# Mutations in an antibody Fv directed at a bacterial UPF0033 domain

## Starting design

The starting design is a 220-residue antibody Fv modelled against a bacterial UPF0033 domain-containing protein, where it sits across acidic loops, a strand and a helix. All structures and binding changes here are computed, not measured.

Target sequence: MTPPIDRASLVPGATVDFEDMGCGDLAIALMDAMKPLQPGQILKVRALDSGAVEDIPAWCRMRGHALLLSPDEQDREHYYIQKGA

Starting design: VH: EVQLQESGPSLVKPSQTLSLTCSVTGDSITSRAWSWIRKFPGNKLEYMGYILHQGTTRYHPSLKSRISITRDTSKNQYYLQLNSVTTEDTATYYCARYSGKYWGQGTSVTVSS VL: DIVLTQSPATLSVTPGDSVSLSCRASQSIRDNLHWYQQKSHESPRLLIKYASELESGIPSRFSGSGSGTDFTLSINSVETEDFGMYFCQQNRESPLTFGGGTKLEIK

Predicted starting complex, target first:
């Protein structure tokens, strides 16, 4: 069984704040933010849009990125996304 | 604290290009998305377009052939150009951070011969 | 394009009255509905995000409700500084759009 991810151990290669950006704009913004990263690097994303809880996981699956963490009780606003190959 | 200020001409002749500047302080223009919004006589608001964190732009379809939003990151400014204006472009123009929390004070532009 | 229809166009009230303003979307926008106030000669001021989240610094007499297509802004006990224009705005899909506005004026 995989040990739980320690949020404190994640070192973002980039951090972005997309605020309340809606789903179509959010997908474009994520693609742009991921471009300069190398595979294995982590993008820390603040996204407040209520649809992001569904849209970001779906986007990660479509693009081949790993969603390491989603908002939870300890952090209600951030996603950690590891760039795939 | 974040502050936005529009600048540019208050009078433009028909068929000319309207050019406006938004000067931003207290925030980096590459860390957010930034918008242009206008209010027509009669209190109708139009979301004209915006520039995203990495420079990608989104425009209202009715303006797509005439609008350009650009930025200069070294000056922390972003710009509106609206080509081929008519009297129907007479409005108060606002720059704003996409989130809607921070707005410039607005600049009144009249298109008239 | 998502059309936001606000009603009534004008609402005349006496300070102390409680009022509700309607915004209806032409298709579901879930909770992607935001409310702004604009007084004469001022920039728009964000009041409510995501249908019901009160923005920091906004008096608690303002509240919002609704989801999907029907949204309401309520003002409990209108004060003299509340008169002006109120707009709803959606960011569910591009182009981003505003409603036509409701004017809140003194009776």
């Amino acid at each position: 069984m995989t040990p739980p991810i320690d949020r404190a151990s994640l070192v973002p290669g980039a951090t972005v704040d997309f605020e309340d950006m809606g789903c179509g704009d959010l997908a474009i913004a994520l693609m742009d933010a991921m471009k300069p990263l190398q595979p294995g690097q982590i993008l820390k994303v603040r996204a407040l849009d209520s649809g992001a809880v569904e849209d970001i996981p779906a986007w990660c699956r479509m693009r081949g990125h790993a969603l390491l963490l989603s908002p939870d009780e300890q952090d209600r606003e951030h996603y950690y996304i590891q760039k795939g190959a | 604290e974040v502050q936005l200020q529009e600048s540019g001409p208050s009078l433009v002749k028909p068929s000319q290009t309207l050019s406006l500047t938004c000067s931003v302080t207290g925030d980096s223009i590459t860390s957010r998305a930034w918008s242009w919004i206008r209010k027509f006589p009669g209190n109708k608001l139009e979301y004209m377009g915006y520039i995203l964190h990495q420079g990608t732009t989104r425009y209202h379809p009715s303006l797509k052939s005439r609008i350009s939003i650009t930025r200069d990151t070294s000056k922390n400014q972003y710009y509106l150009q609206l080509n081929s204006v008519t009297t129907e472009d007479t409005a108060t123009y606002y720059c704003a951070r996409y989130s809607g929390k921070y707005w410039g004070q607005g600049t009144s532009v009249t298109v008239s011969s | 394009d998502i059309v936001l229809t606000q009603s009534p166009a004008t609402l005349s009230v006496t300070p102390g009255d409680s009022v509700s303003l309607s915004c209806r979307a032409s298709q579901s926008i879930r909770d992607n509905l935001h409310w702004y106030q604009q007084k004469s000669h001022e920039s728009p001021r964000l009041l409510i995000k995501y249908a019901s989240e009160l923005e920091s610094g906004i008096p608690s007499r303002f509240s919002g409700s609704g989801s999907g297509t029907d949204f309401t802004l309520s003002i409990n006990s209108v004060e003299t500084e509340d008169f002006g224009m109120y707009f709803c705005q959606q960011n569910r899909e591009s182009p981003l759009t505003f409603g036509g506005g409701t004017k809140l004026e003194i009776k």

Numbering is sequential within each chain, and binder residues are labelled heavy or light. Heavy R32, R97 and R58 form salt bridges with target D17, E19 and D25, respectively, while CDR-H2 lies against the target helix at I28 and D32. The light chain meets target D20, D49 and S50. Each candidate is built on and compared with the template, the best design so far.

## Heavy S99D

Heavy S99, in CDR-H3, lies against target E19 and hydrogen-bonds to it. The mutation is predicted to leave the binder holding the target far less tightly. The aspartate puts a negative charge beside E19, and the heavy R97 salt bridge disappears, suggesting that repulsion disrupts both interactions.

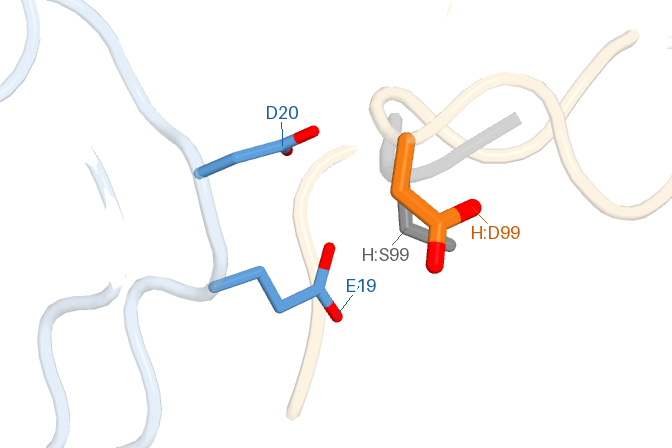
Heavy S99D near target E19 and D20, with the old side chain gray, the new one orange and target residues blue. Only one of the repeated predictions is pictured each time, with dashes for its possible hydrogen bonds; the text follows the consensus of the predictions, so the two can differ.

## Heavy Y50K

Heavy Y50, in CDR-H2, rests on target D25 and hydrogen-bonds to it. The predicted complex is likely about as tight as the template's. Lysine makes a salt bridge to D25, but heavy L52 and T56 lose some packing, which may offset the gain.

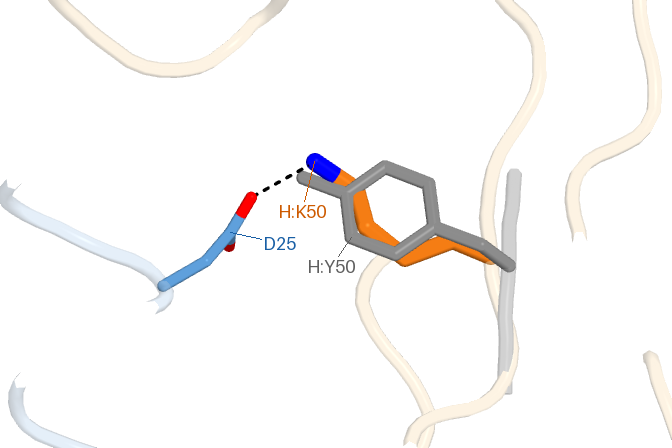
Heavy Y50K beside target D25.

## Heavy R97G and light D31E

Heavy R97, in CDR-H3, pairs with target E19, and light D31, in CDR-L1, hydrogen-bonds to target S50. The net prediction is much poorer binding. Glycine keeps no stable contact, and glutamate only grazes S50. The lost salt bridge is a plausible cause, although neither mutation is tested alone.

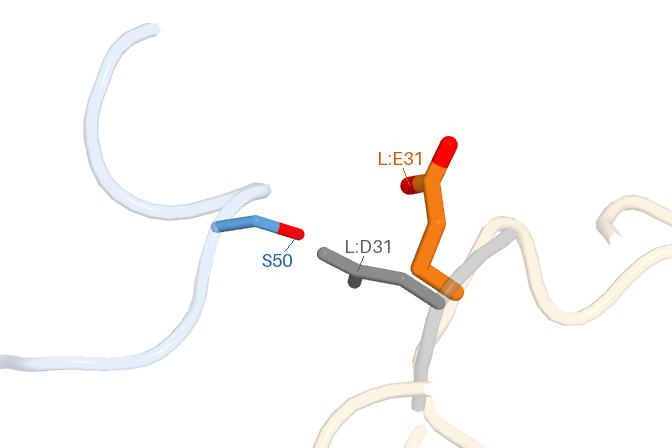
Light D31E beside target S50.

## Light N91D

Light N91, in CDR-L3, hydrogen-bonds to the backbone of target D20. This candidate's predicted affinity comes out far behind the template's. No reliable binding arrangement emerges, so contacts cannot explain the result.

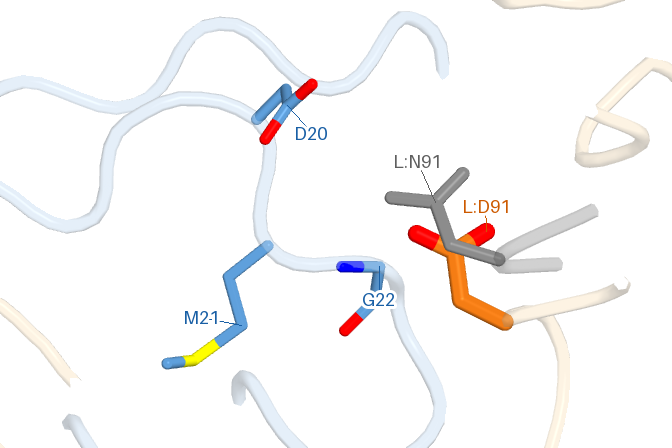
Light N91D with target D20, M21 and G22.

## Heavy H53Q

Heavy H53, in CDR-H2, hydrogen-bonds to the target D17 backbone and leans on target F18. The binder with this mutation is expected to bind about as avidly as the template. Glutamine reproduces both contacts, so the histidine ring appears dispensable.

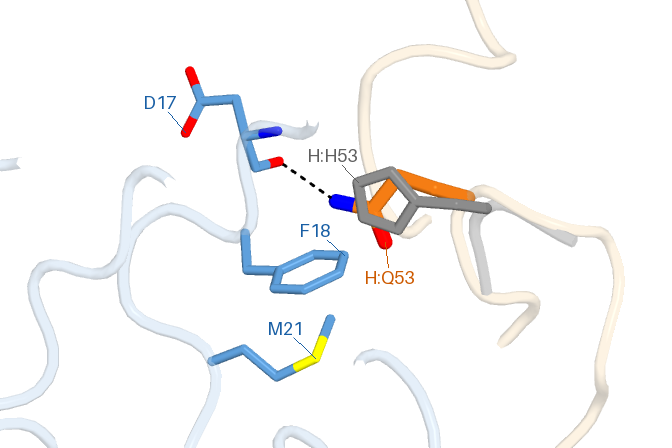
Heavy H53Q with target D17, F18 and M21.

## Heavy Y98H and light N91D

Heavy Y98, in CDR-H3, touches target M21 and hydrogen-bonds to target D25, while light N91 holds the target D20 backbone. The double mutant is predicted to bind much as the template does. Histidine keeps the tyrosine's contacts, and light D91 engages the target backbone from G22 to G24, despite lying near acidic target D49. Heavy Y98H thus seems to offset the cost of light N91D alone, though how is unclear.

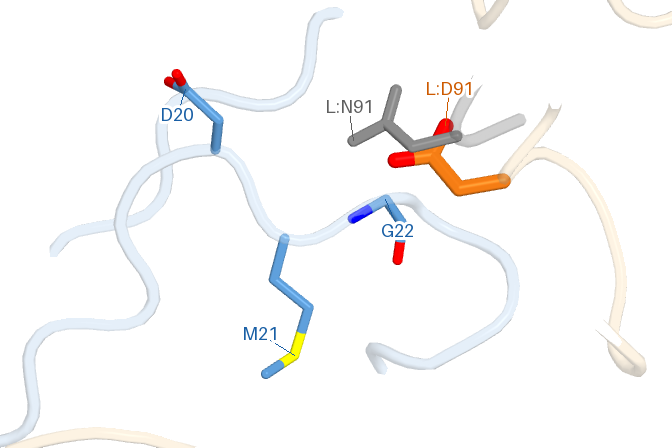
Light N91D in the double mutant, with target D20, M21 and G22.

## Heavy R32G

Heavy R32, in CDR-H1, forms a salt bridge with target D17. As modelled, the mutation probably leaves the binder less tightly bound. Glycine scarcely reaches D17, and heavy H53 loses its bond to that residue's backbone, suggesting that the arginine helps secure this strand.

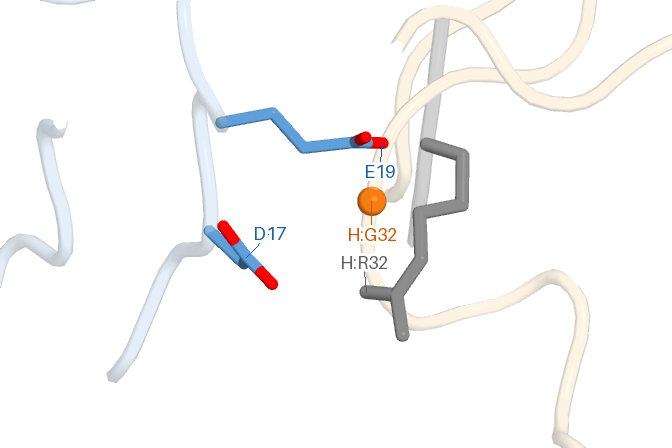
Heavy R32G with target D17 and E19.

## Light D31L and light N91L

Light D31 and N91 hydrogen-bond to target S50 and the target D20 backbone, respectively. The predicted complex with both leucines is likely looser than the template's. Each makes only glancing contact, and leucine side chains cannot hydrogen-bond. A new bond from light H34 to target D20 apparently fails to compensate.

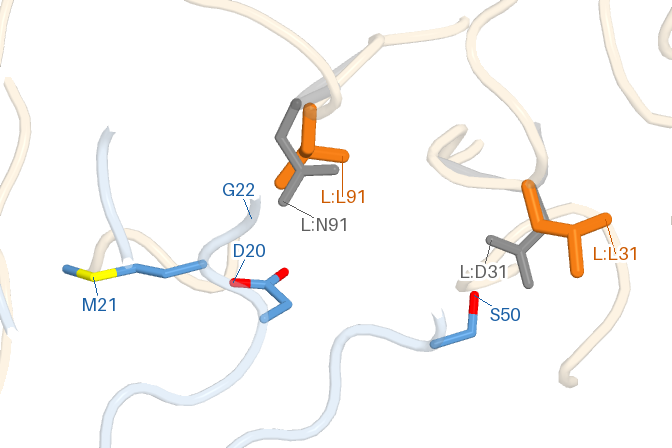
Light N91L and D31L with target D20, M21, G22 and S50.

## Light Y50N

Light Y50, in CDR-L2, lies against target D20 and D49 and hydrogen-bonds to the latter's backbone. The computed result is improved binding, and this candidate becomes the template. Asparagine merely brushes D20, while light R92 gains a backbone hydrogen bond with target G24. Removing the ring may let the light chain settle differently. The contacts explain this only partly, since light D31 also ends up near the like-charged target D49.

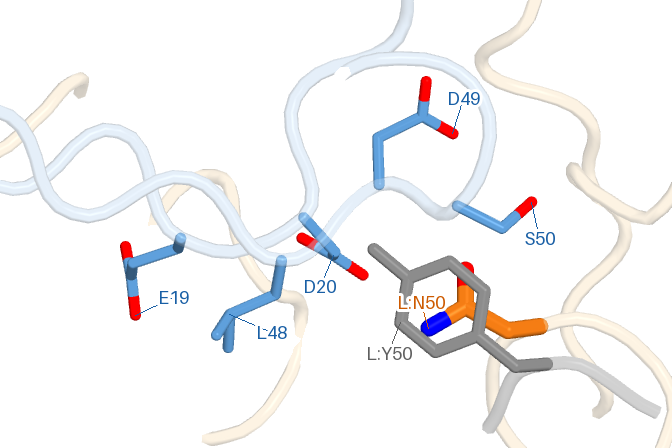
Light Y50N with target E19, D20, L48, D49 and S50.

## Heavy Q54F

Heavy Q54, in CDR-H2, rests on D32 of the target helix. This candidate's predicted affinity comes out ahead of the template's, and the mutation is carried forward with light Y50N. Phenylalanine keeps the D32 contact and adds target V16 and A33, probably covering nonpolar surface that glutamine leaves unused.

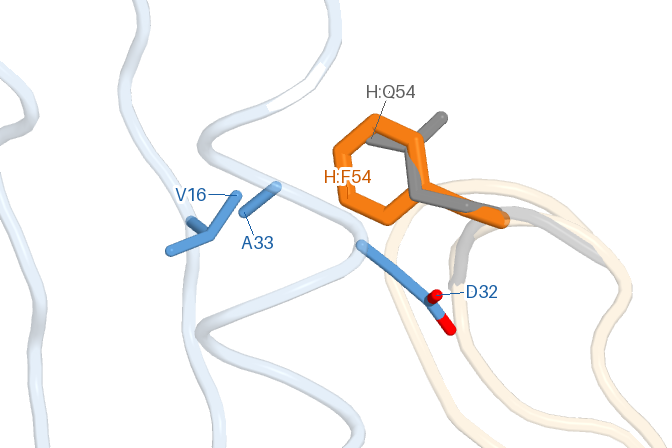
Heavy Q54F with target V16, D32 and A33.

## Heavy H53Q and heavy Y98R

Heavy H53 contacts target D17 and F18, while heavy Y98 lies against target M21 and D25, hydrogen-bonding to the latter. The binder with both mutations is expected to bind less avidly than the template. Glutamine keeps most of the histidine's contacts and arginine forms a salt bridge with D25, but heavy L52 leaves target I28. A second arginine near heavy R58 may fit poorly, though this candidate does not separate the mutations.

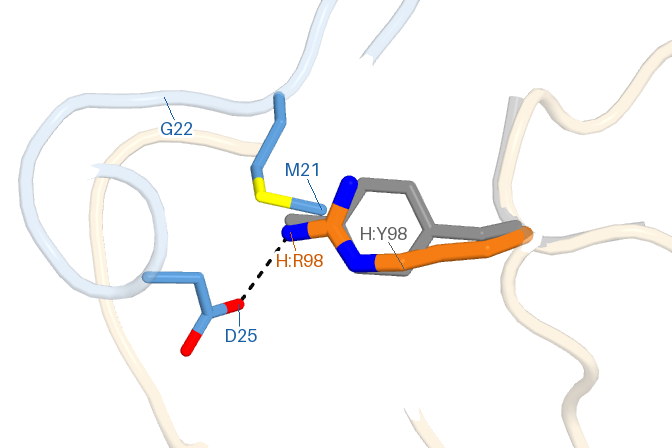
Heavy Y98R with target M21, G22 and D25.

## Heavy H53K and heavy S99H

Heavy H53 hydrogen-bonds to the target D17 backbone, and heavy S99 to target E19. The double mutant is predicted to bind far less avidly than the template. Lysine shifts to target T15 and V16, histidine turns to target D20, and light N91 loses its bond to the D20 backbone. Together, the longer side chains seem to displace better-placed hydrogen bonds.

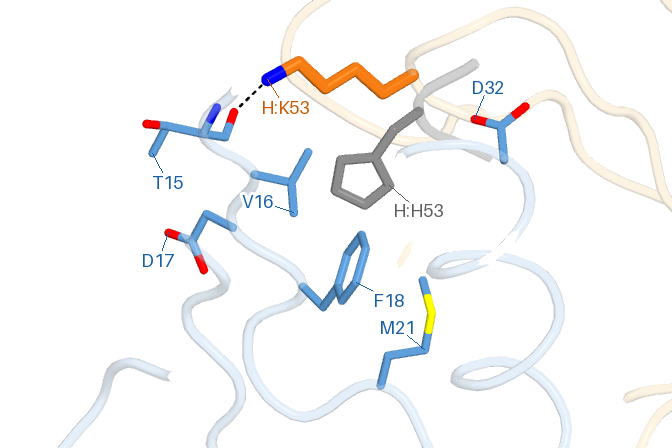
Heavy H53K with nearby target residues, including T15, V16, D17 and F18.

## Heavy L52F

Heavy L52, in CDR-H2, sits against target I28. The mutation probably leaves predicted binding about as tight as before. The ring spreads across target M21, D25, I28, A29 and D32, and the contacts do not reveal why this wider coverage brings no gain.

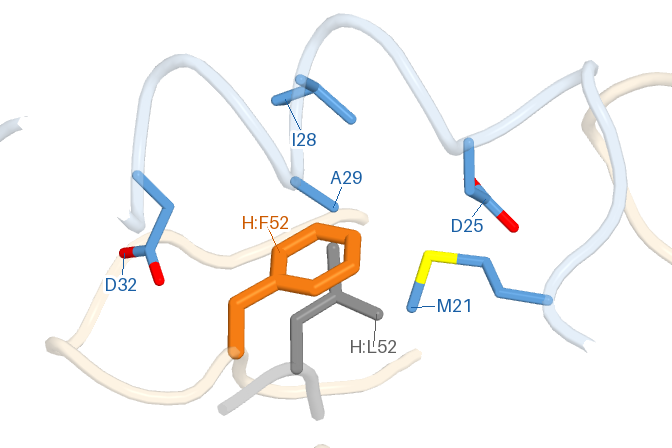
Heavy L52F with target M21, D25, I28, A29 and D32.

## Heavy S99D

In the current template, heavy S99 still hydrogen-bonds to target E19. With aspartate here, the predicted complex is likely looser. Once more the two acids lie close and the heavy R97 salt bridge is lost, consistent with repulsion in both backgrounds.

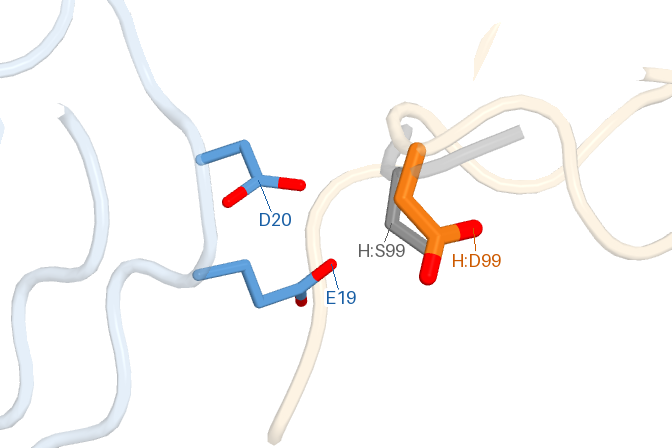
Heavy S99D with target E19 and D20.

## Heavy H53P and light R30K

Heavy H53 touches target D17 and F18 and bonds to the D17 backbone. Light R30, in CDR-L1, pairs with target D55 in this template. The overall prediction is improved binding, and both mutations are carried forward. Proline nestles against target V16 and F18, heavy S31 takes over bonding to the D17 backbone, and lysine only skims target S50 and G51. A closer fit along the strand may outweigh the lost salt bridge and the lost bond from heavy Y98 to target D25, but neither mutation can be credited alone.

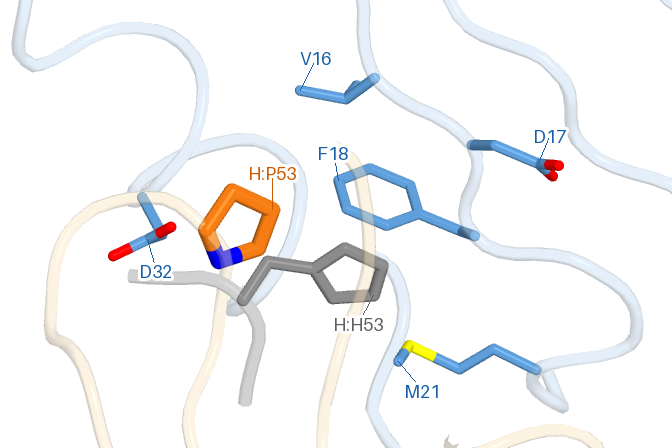
Heavy H53P with target V16, D17, F18, M21 and D32.

## Light R92Y

Light R92, in CDR-L3, touches target C23 and shares a backbone hydrogen bond with target G24. This candidate's computed affinity comes out about even, and the template stays. Tyrosine preserves both contacts, which seem to depend little on the side chain, and light K30 gains a salt bridge with target D49.

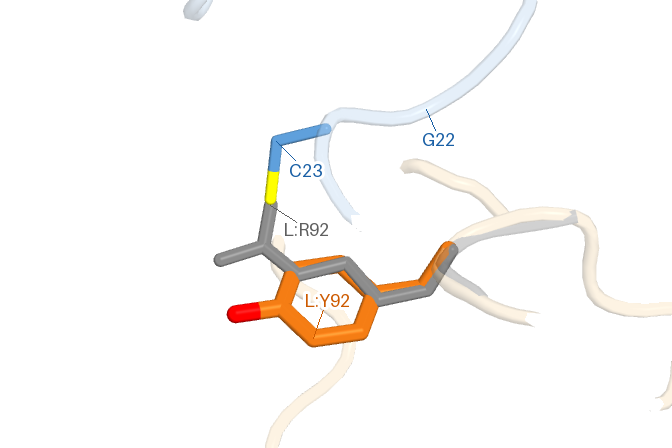
Light R92Y with target G22 and C23.

## Final design

The best design carries heavy H53P and Q54F with light R30K and Y50N, and is predicted to bind far better than the starting design.

Final sequence: VH: EVQLQESGPSLVKPSQTLSLTCSVTGDSITSRAWSWIRKFPGNKLEYMGYILPFGTTRYHPSLKSRISITRDTSKNQYYLQLNSVTTEDTATYYCARYSGKYWGQGTSVTVSS VL: DIVLTQSPATLSVTPGDSVSLSCRASQSIKDNLHWYQQKSHESPRLLIKNASELESGIPSRFSGSGSGTDFTLSINSVETEDFGMYFCQQNRESPLTFGGGTKLEIK

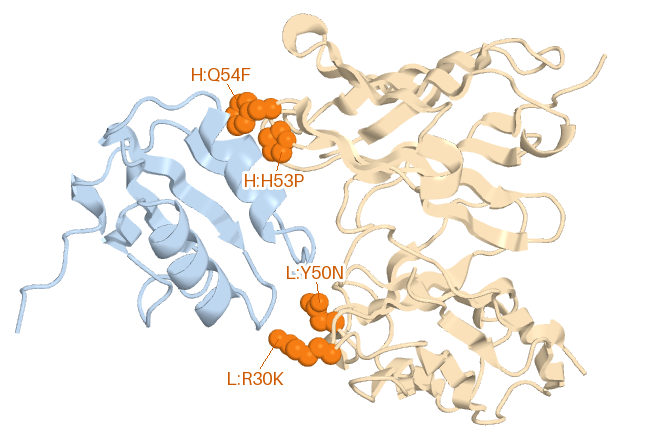
The final complex, with the target pale blue, the binder pale orange and side chains that differ from the start as orange spheres.

## What the target wants from a binder

The predictions favor a polar core matched to the target's acids. Arginines at heavy 32, 97 and 58 face target D17, E19 and D25, although only the first is tested alone. A small, neutral hydrogen-bond donor suits heavy 99, and asparagine at light 91 holds the target loop around D20.

Along the target's strand and helix, they favor nonpolar CDR-H2 side chains: phenylalanine at heavy 54, leucine or phenylalanine at heavy 52, and proline at heavy 53, at least alongside light R30K. At light 50, the smaller asparagine is preferred to tyrosine.

They disfavor an acid at heavy 99, glycine in place of the anchoring arginines, paired leucines at light 31 and 91, and aspartate at light 91 on its own. Further positive charge aimed at target D25, which already has a partner, brings no predicted gain.